The target is integration host factor subunit beta from Acidithiobacillus: MNKPDLAQHVTQSLRENGTYRLRPTDVKEAIDRILDMLTEALAEDQHIEIRDFGSFDIRVMPAKQSRNPKTGEPVWVPAKKTVHFKPGYQMRTQVTASVQHG

The starting design is a 93-residue minibinder: DDDDDDDVDSDSDDDEDLYDFVMNNGSPAVRARFNMFLARLVVDLFIDIYKLVDAGLSEEEIVEIMEEKIKKEGLVTPDSDKIVEIKYDVVSQ

Modelled complex:
Amino acid sequence: MNKPDLAQHVTQSLRENGTYRLRPTDVKEAIDRILDMLTEALAEDQHIEIRDFGSFDIRVMPAKQSRNPKTGEPVWVPAKKTVHFKPGYQMRTQVTASVQHG
Amino acid sequence: DDDDDDDVDSDSDDDEDLYDFVMNNGSPAVRARFNMFLARLVVDLFIDIYKLVDAGLSEEEIVEIMEEKIKKEGLVTPDSDKIVEIKYDVVSQ
Repeated sequence: MNKPDLAQHVTQSLRENGTYRLRPTDVKEAIDRILDMLTEALAEDQHIEIRDFGSFDIRVMPAKQSRNPKTGEPVWVPAKKTVHFKPGYQMRTQVTASVQHG
Repeated sequence: DDDDDDDVDSDSDDDEDLYDFVMNNGSPAVRARFNMFLARLVVDLFIDIYKLVDAGLSEEEIVEIMEEKIKKEGLVTPDSDKIVEIKYDVVSQ
């Protein structure tokens, strides 16, 4: 599911609740604004926690020398920021059950 | 294995916003839960937006109120430093 598909689903739910003045594009814009707020908070090194889902933060991976796995030659990897997601208890339980079968 | 297959620490290619991060790196259960969370939040947001429209607030005022509500009530809970008891490391290194 992508953002346009999510927006369509939400629009339909709102129509069922009697709110028909919205278009899928209005809903997608709201989704985008919410995601922009979250991304901006992460860029400011803030911790995001979502109840019953998990949390996000930024990790700084320091610059390092690594190797090209195909050639074995040294490659310089500059420092970078990555998003780190920590699932909450409920999400861990679901993921763990899936991994046990697979 | 630097960045050959797994993507928990993906960089600028896939890390444009949080939604893309979750959809590119999350399990099916994680993706579904995140979509449900967003859907619920947006539904509640628009219900509140229409109440503010009926009350006569400007679009700019409404945006500010909704963004603050999102920070306080659903997306960010900075006062809860939850468990990091057993850190599940994604083996992407």

The site is largely hydrophobic. Binder helix 2 rests against target Leu35, Leu38, Phe56 and Val83, while helix 3 runs from target Met91 and Phe53 across to Leu14 and Leu22. Each design mutates the template, meaning the best design so far. All structures here, and all gains, losses and ties, are computed rather than measured.

Following Y19V, F21Y, V42E and I86Y, the target is predicted to be bound far worse than by the template. No reliable pose emerges. Binder Val42 had packed against target Val10 and Ile31, where a glutamate would probably bury an unpaired charge, though the other mutations may share the blame.

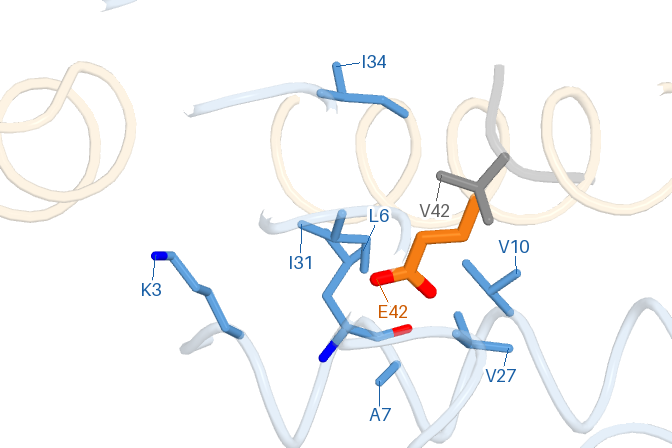
V42E laid onto the earlier pose near target Val10, Ile31 and Ile34, with the old side chain gray, the new one orange and target residues blue. The close-ups each come from a single predicted structure, whose polar contacts are dashed; a bond that most other predictions lack is treated as absent in the text.

If Y19R, F37D, D54S and E67D are modelled together, the design comes out far behind the template and cannot be placed with confidence. Binder Tyr19 had lain against target Asn2, Lys3 and Leu35, and binder Phe37 against target Ile50. Arginine beside a lysine and aspartate on a hydrophobic patch are both plausible liabilities.

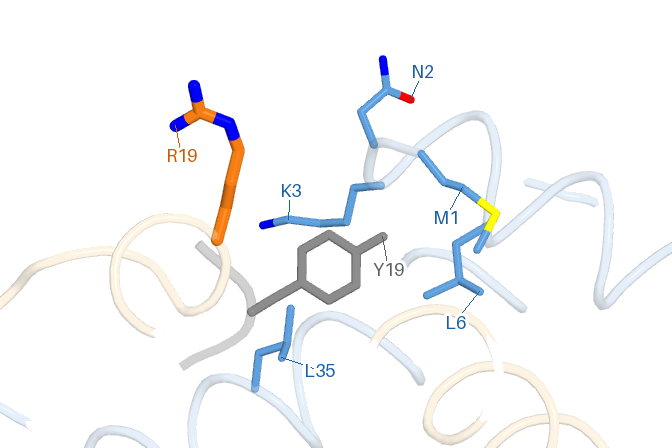
Y19R with target Met1, Asn2, Lys3 and Leu35.

L18N and V43W leave a weaker predicted binder, with an uncertain pose. Binder Leu18 had nestled against target Leu38 and Phe56, unpromising company for a polar asparagine. Tryptophan may also be too bulky where binder Val43 met target Leu14.

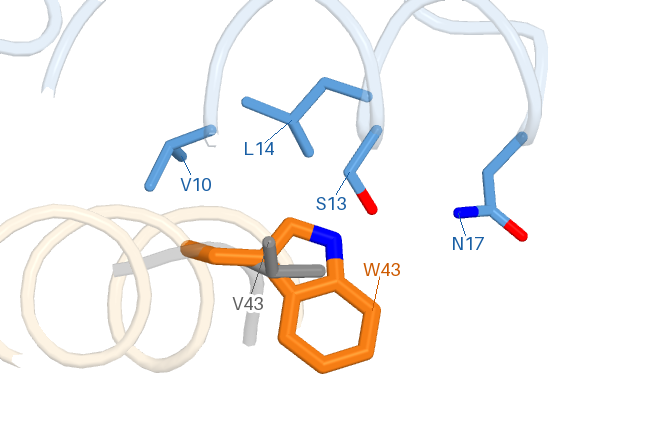
V43W laid onto the earlier pose, with target Val10, Ser13, Leu14 and Asn17.

For S10T, D17F and V22A, predicted binding deteriorates relative to the template. There is no trustworthy pose to inspect, but phenylalanine cannot keep the salt bridge from binder Asp17 to target Lys3, and alanine offers target Phe56 less surface than binder Val22 did.

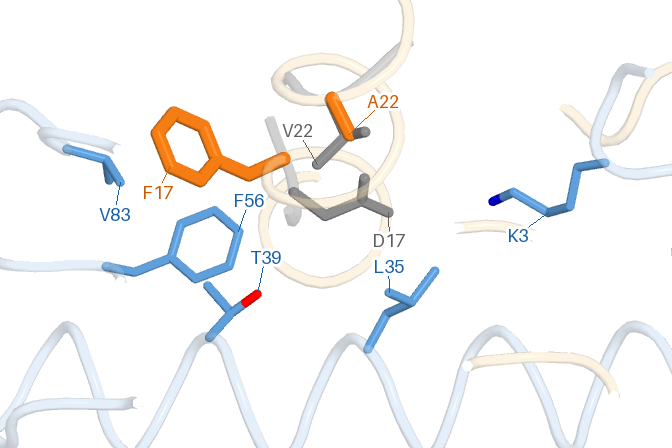
D17F and V22A with target Lys3, Thr39 and Phe56.

When F21V, R33G, V43T and V76I are applied, predicted binding stays about the same. Binder Val21 keeps target Val83 but loses Phe56 and Phe85, and binder Gly33 only grazes target Phe53 and Met91, where arginine had packed. Binder Thr43 still meets target Leu14. A shifted pose brings binder Ile47 and Tyr50 onto target Tyr20, perhaps offsetting the losses. The starting design remains the template.

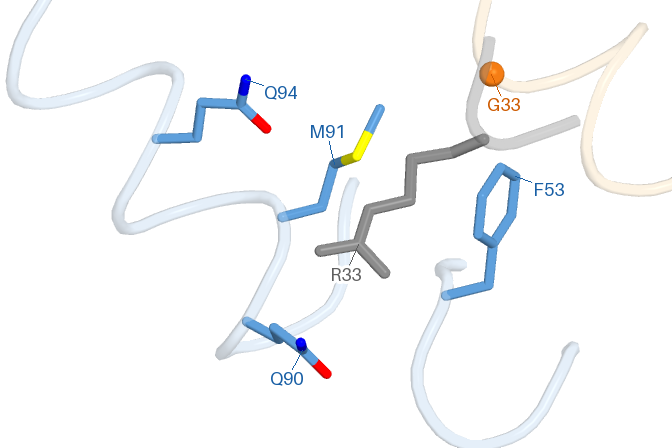
R33G with target Phe53, Met91 and Gln94.

Following V8L and A29I, the target is expected to be bound better than by the template. Binder Ala29 had brushed target Met91, and the larger isoleucine also reaches Gln94 and Ser98, though only lightly. Binder position 8 has no steady contact before or after. The pose shifts, but these contacts do little to explain the gain. Both mutations pass into the new template.

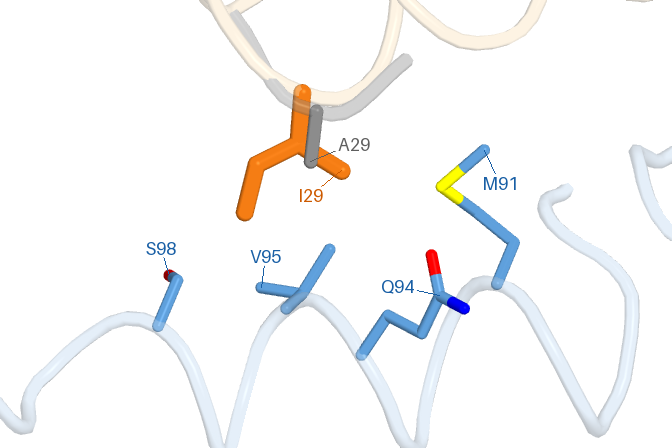
A29I with target Met91, Gln94, Val95 and Ser98.

If Y19N, I29L and I83S are tested, the prediction puts them far behind the template, without a dependable pose. Besides packing its ring against the target, binder Tyr19 had hydrogen-bonded to the backbone of target Met1. Asparagine is probably too short to do both jobs. Binder Ile83 had no steady target contact, so any cost of serine there might lie in the binder's own fold.

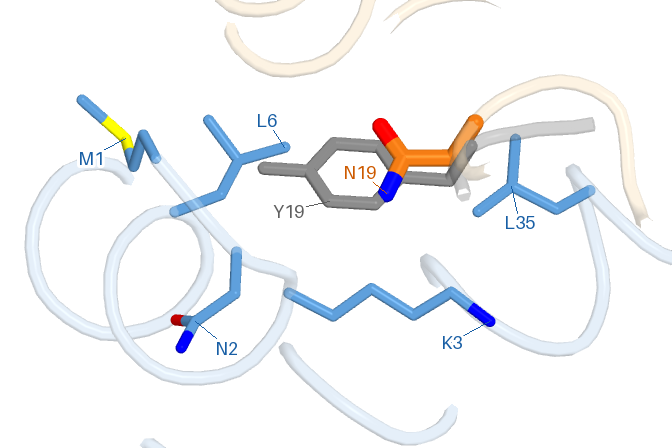
Y19N with target Met1, Asn2, Lys3 and Leu35.

Y19W, F21I, E73L and T77I leave the binder weaker in the prediction. Binder Trp19 keeps the tyrosine's packing partners and adds target Leu6, but loses the hydrogen bond to Met1. Binder Ile21 still meets target Val83, while binder position 77 gives up light contact with target His47 and Glu49. The altered pose also puts binder Asp17 near target Asp36, so charge repulsion may contribute.

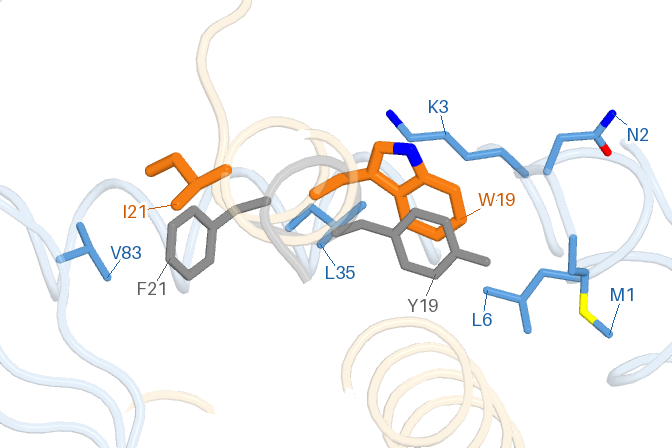
Y19W and F21I with target Met1, Leu6, Leu35 and Val83.

For V30A, F46V, E73D and V76L, computed binding deteriorates, and the binder's placement becomes uncertain. Binder Val30 had sat among target Phe53, Phe85 and Met91, and binder Phe46 among target Leu14, Leu22, Val27 and Ala30. Their replacements are hydrophobic but smaller, and probably underfill these patches toward opposite ends of helix 3.

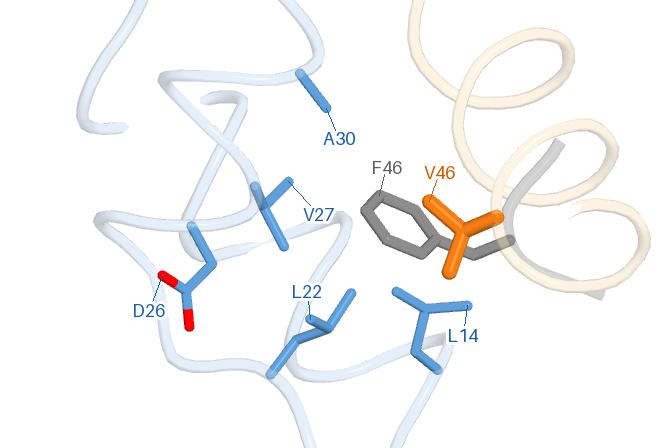
F46V with target Leu14, Leu22, Val27 and Ala30.

When L18P, I29A, R33G and V43T are applied, the hold on the target is expected to weaken. Binder Pro18 meets target Leu38 and Thr39 but loses the leucine's reach to Leu42 and Phe56. Binder Gly33 gives up a hydrogen bond to target Gln94 and most of the packing against Phe53 and Met91. R33G and V43T appeared earlier in a neutral design, which casts some suspicion on the proline or the return to Ala29, although the template was different then.

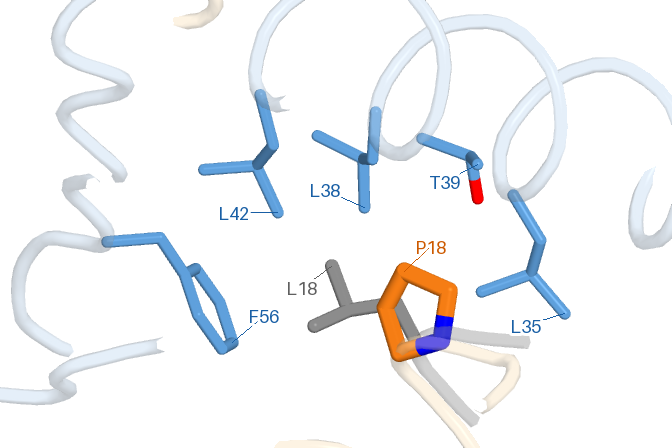
L18P with target Leu38, Thr39, Leu42 and Phe56.

Following F21Y, M23I, L45Y and E67K, the target is predicted to be bound worse than by the template. Binder Tyr21 looks useful, adding contact with target Phe56 and Phe85 and a hydrogen bond to the latter's backbone. However, the charge reversal at binder position 67 removes a salt bridge to target Arg33. Binder position 45 also moves from target Ile34 to Ala30, and binder Tyr50 leaves target Leu22. These changes may outweigh the local gain.

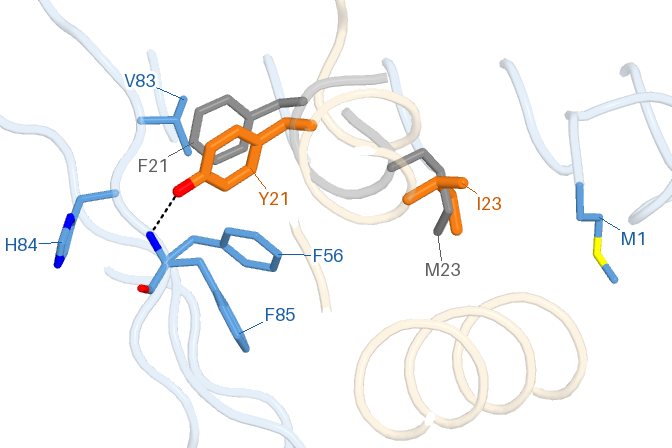
F21Y and M23I with target Met1, Phe56, Val83 and Phe85.

If Y19G, I29L and I83E are modelled, the design comes out behind the template. With no side chain, binder Gly19 retains only a faint touch on target Leu35 and loses Met1, Asn2 and Lys3. Glycine may also loosen helix 2. In the shifted pose, binder Leu29 packs against target Met91 and binder Leu8 against target Phe85, apparently without making up the difference.

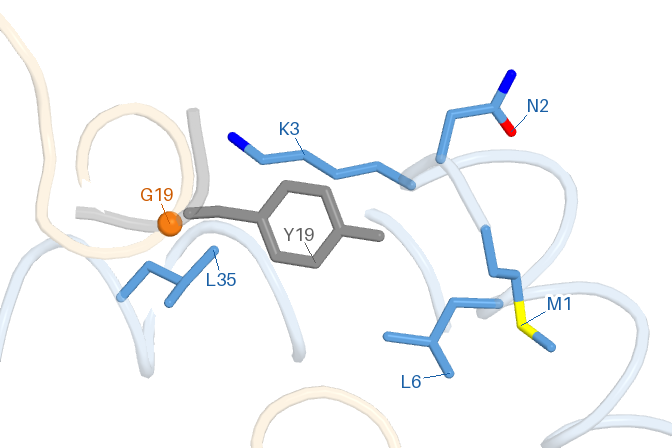
Y19G with target Met1, Asn2, Lys3 and Leu35.

F34Y, I47P and K82M leave a far weaker predicted binder, for which no convincing pose is found. Binder Phe34 had lain among target Leu35, Phe53 and Phe56, where an added hydroxyl might be buried without a partner. Binder Ile47 had hardly touched the target, but proline lacks the backbone NH that a helix uses for hydrogen bonding and could distort helix 3.

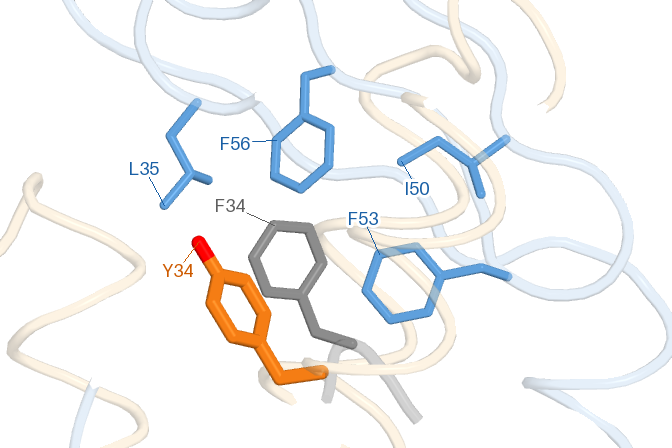
F34Y laid onto the earlier pose, with target Leu35, Ile50, Phe53 and Phe56.

For D2I, S10V, D11P and S12L, predicted binding improves on the template. None of these positions had a steady target contact. Now binder Leu8, Val10 and Leu12 form backbone hydrogen bonds with target Phe85, Val83 and Lys81, respectively, in the alternating pattern of paired beta strands. Binder Pro11 packs against target Thr82, and binder Leu12 against target Val83. Valine's preference for strands and the added hydrophobic surface may encourage this pairing, though no mutation can be credited alone. All four are carried forward.

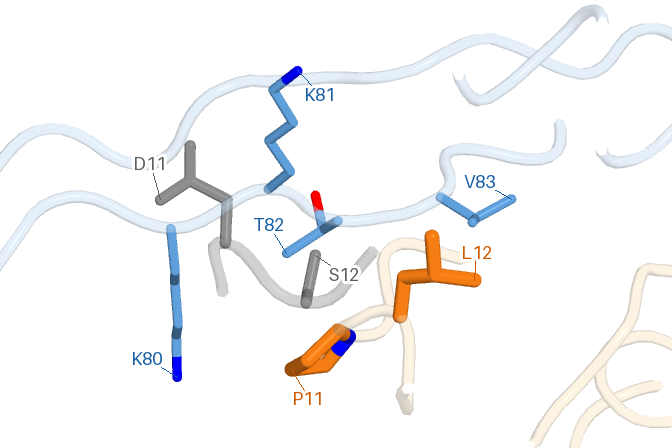
D11P and S12L with target Lys80, Lys81, Thr82 and Val83, the old binder laid onto the new pose.

When L8F, L12F, Y19W and Y88L are applied, binding is expected to persist about unchanged. Both phenylalanines preserve the backbone pairing, and binder Phe12 adds packing against target Ala43 and Ile58. Binder Trp19 again gains target Leu6 and loses the hydrogen bond to Met1. Binder position 88 lets go of target Gln46, and binder Asp9 loses its salt bridge to target Arg59. Gains and losses seem to cancel, and the template stays.

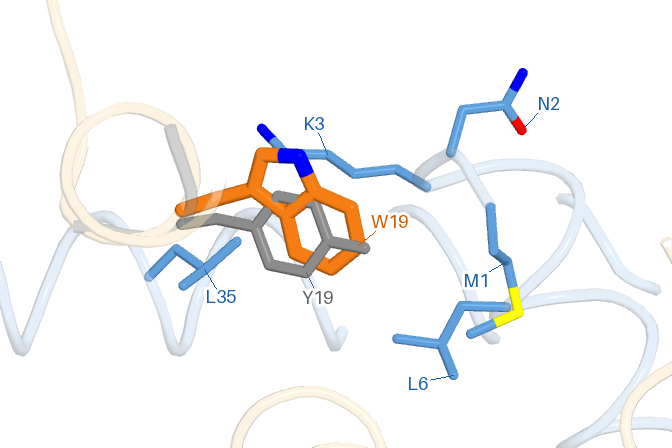
Y19W with target Met1, Lys3, Leu6 and Leu35.

Following D6L, T77V and K87L, the target is predicted to be bound far better than by the template. Binder Leu6 gives up the aspartate's salt bridge to target Arg92 and packs against Pro87, Arg92 and Val95. Binder Val77 settles on target Met37 and Leu38, where the similarly shaped but polar threonine had no steady contact. Binder position 87 loses its packing and backbone hydrogen bond with target His47, and only skims Ala30 and Ile34. Better coverage of hydrophobic surface is a reasonable explanation, but the pose shifts too, and the individual effects cannot be separated. All three mutations are kept.

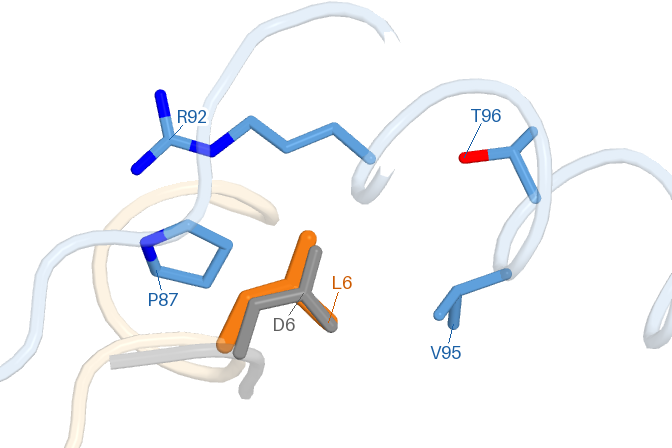
D6L with target Pro87, Arg92, Val95 and Thr96.

The best design overall combines D2I, D6L, V8L, S10V, D11P, S12L, A29I, T77V and K87L. Its interface is modelled with confidence, and it is predicted to bind far better than the starting design.

Its sequence is: DIDDDLDLDVPLDDDEDLYDFVMNNGSPIVRARFNMFLARLVVDLFIDIYKLVDAGLSEEEIVEIMEEKIKKEGLVVPDSDKIVEILYDVVSQ

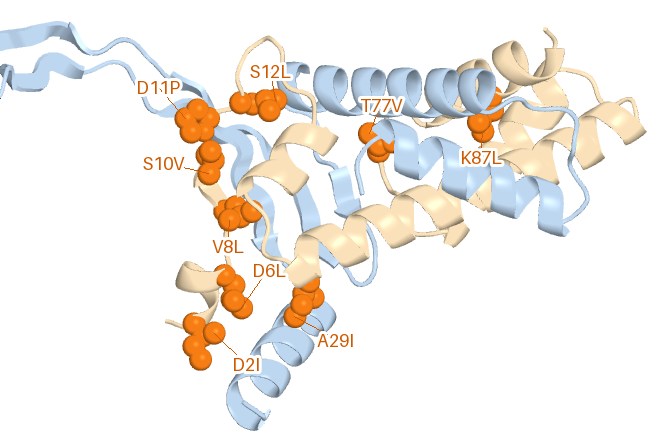
The whole final complex, with the target pale blue, the binder pale orange and side chains that differ from the start as orange spheres.

Against this target, the predictions favor a broad hydrophobic face with a paired strand beside it. On binder helix 2, Leu18, Phe21 and Val22 gather around target Phe56. On helix 3, Val30, Phe34, Phe37, Leu38, Val42, Phe46 and Tyr50 supply aliphatic and aromatic surface from target Met91 across to Leu22. Binder position 19 appears to want a large aromatic side chain: tyrosine both packs and hydrogen-bonds, and tryptophan is the only replacement seen in a design that holds level.

Beyond those helices, the predictions favor hydrophobic residues at binder positions 8, 10 and 12, along the target strand carrying Val83 and Phe85, with proline at binder position 11. They also favor aliphatic side chains at binder positions 6 and 77, facing target Val95 and Met37, respectively. Charges fit where they have partners, as binder Asp7, Asp9, Asp17, Asp54 and Asp89 do in target Arg92, Arg59, Lys3, Arg21 and Arg33, in that order. Because the mutations come in groups, each preference is an inference. With that caution, the predictions argue against putting charged or strongly polar residues in the middle of the hydrophobic face, shrinking its anchors at binder positions 19, 30 and 46, and introducing proline into helix 2 or 3.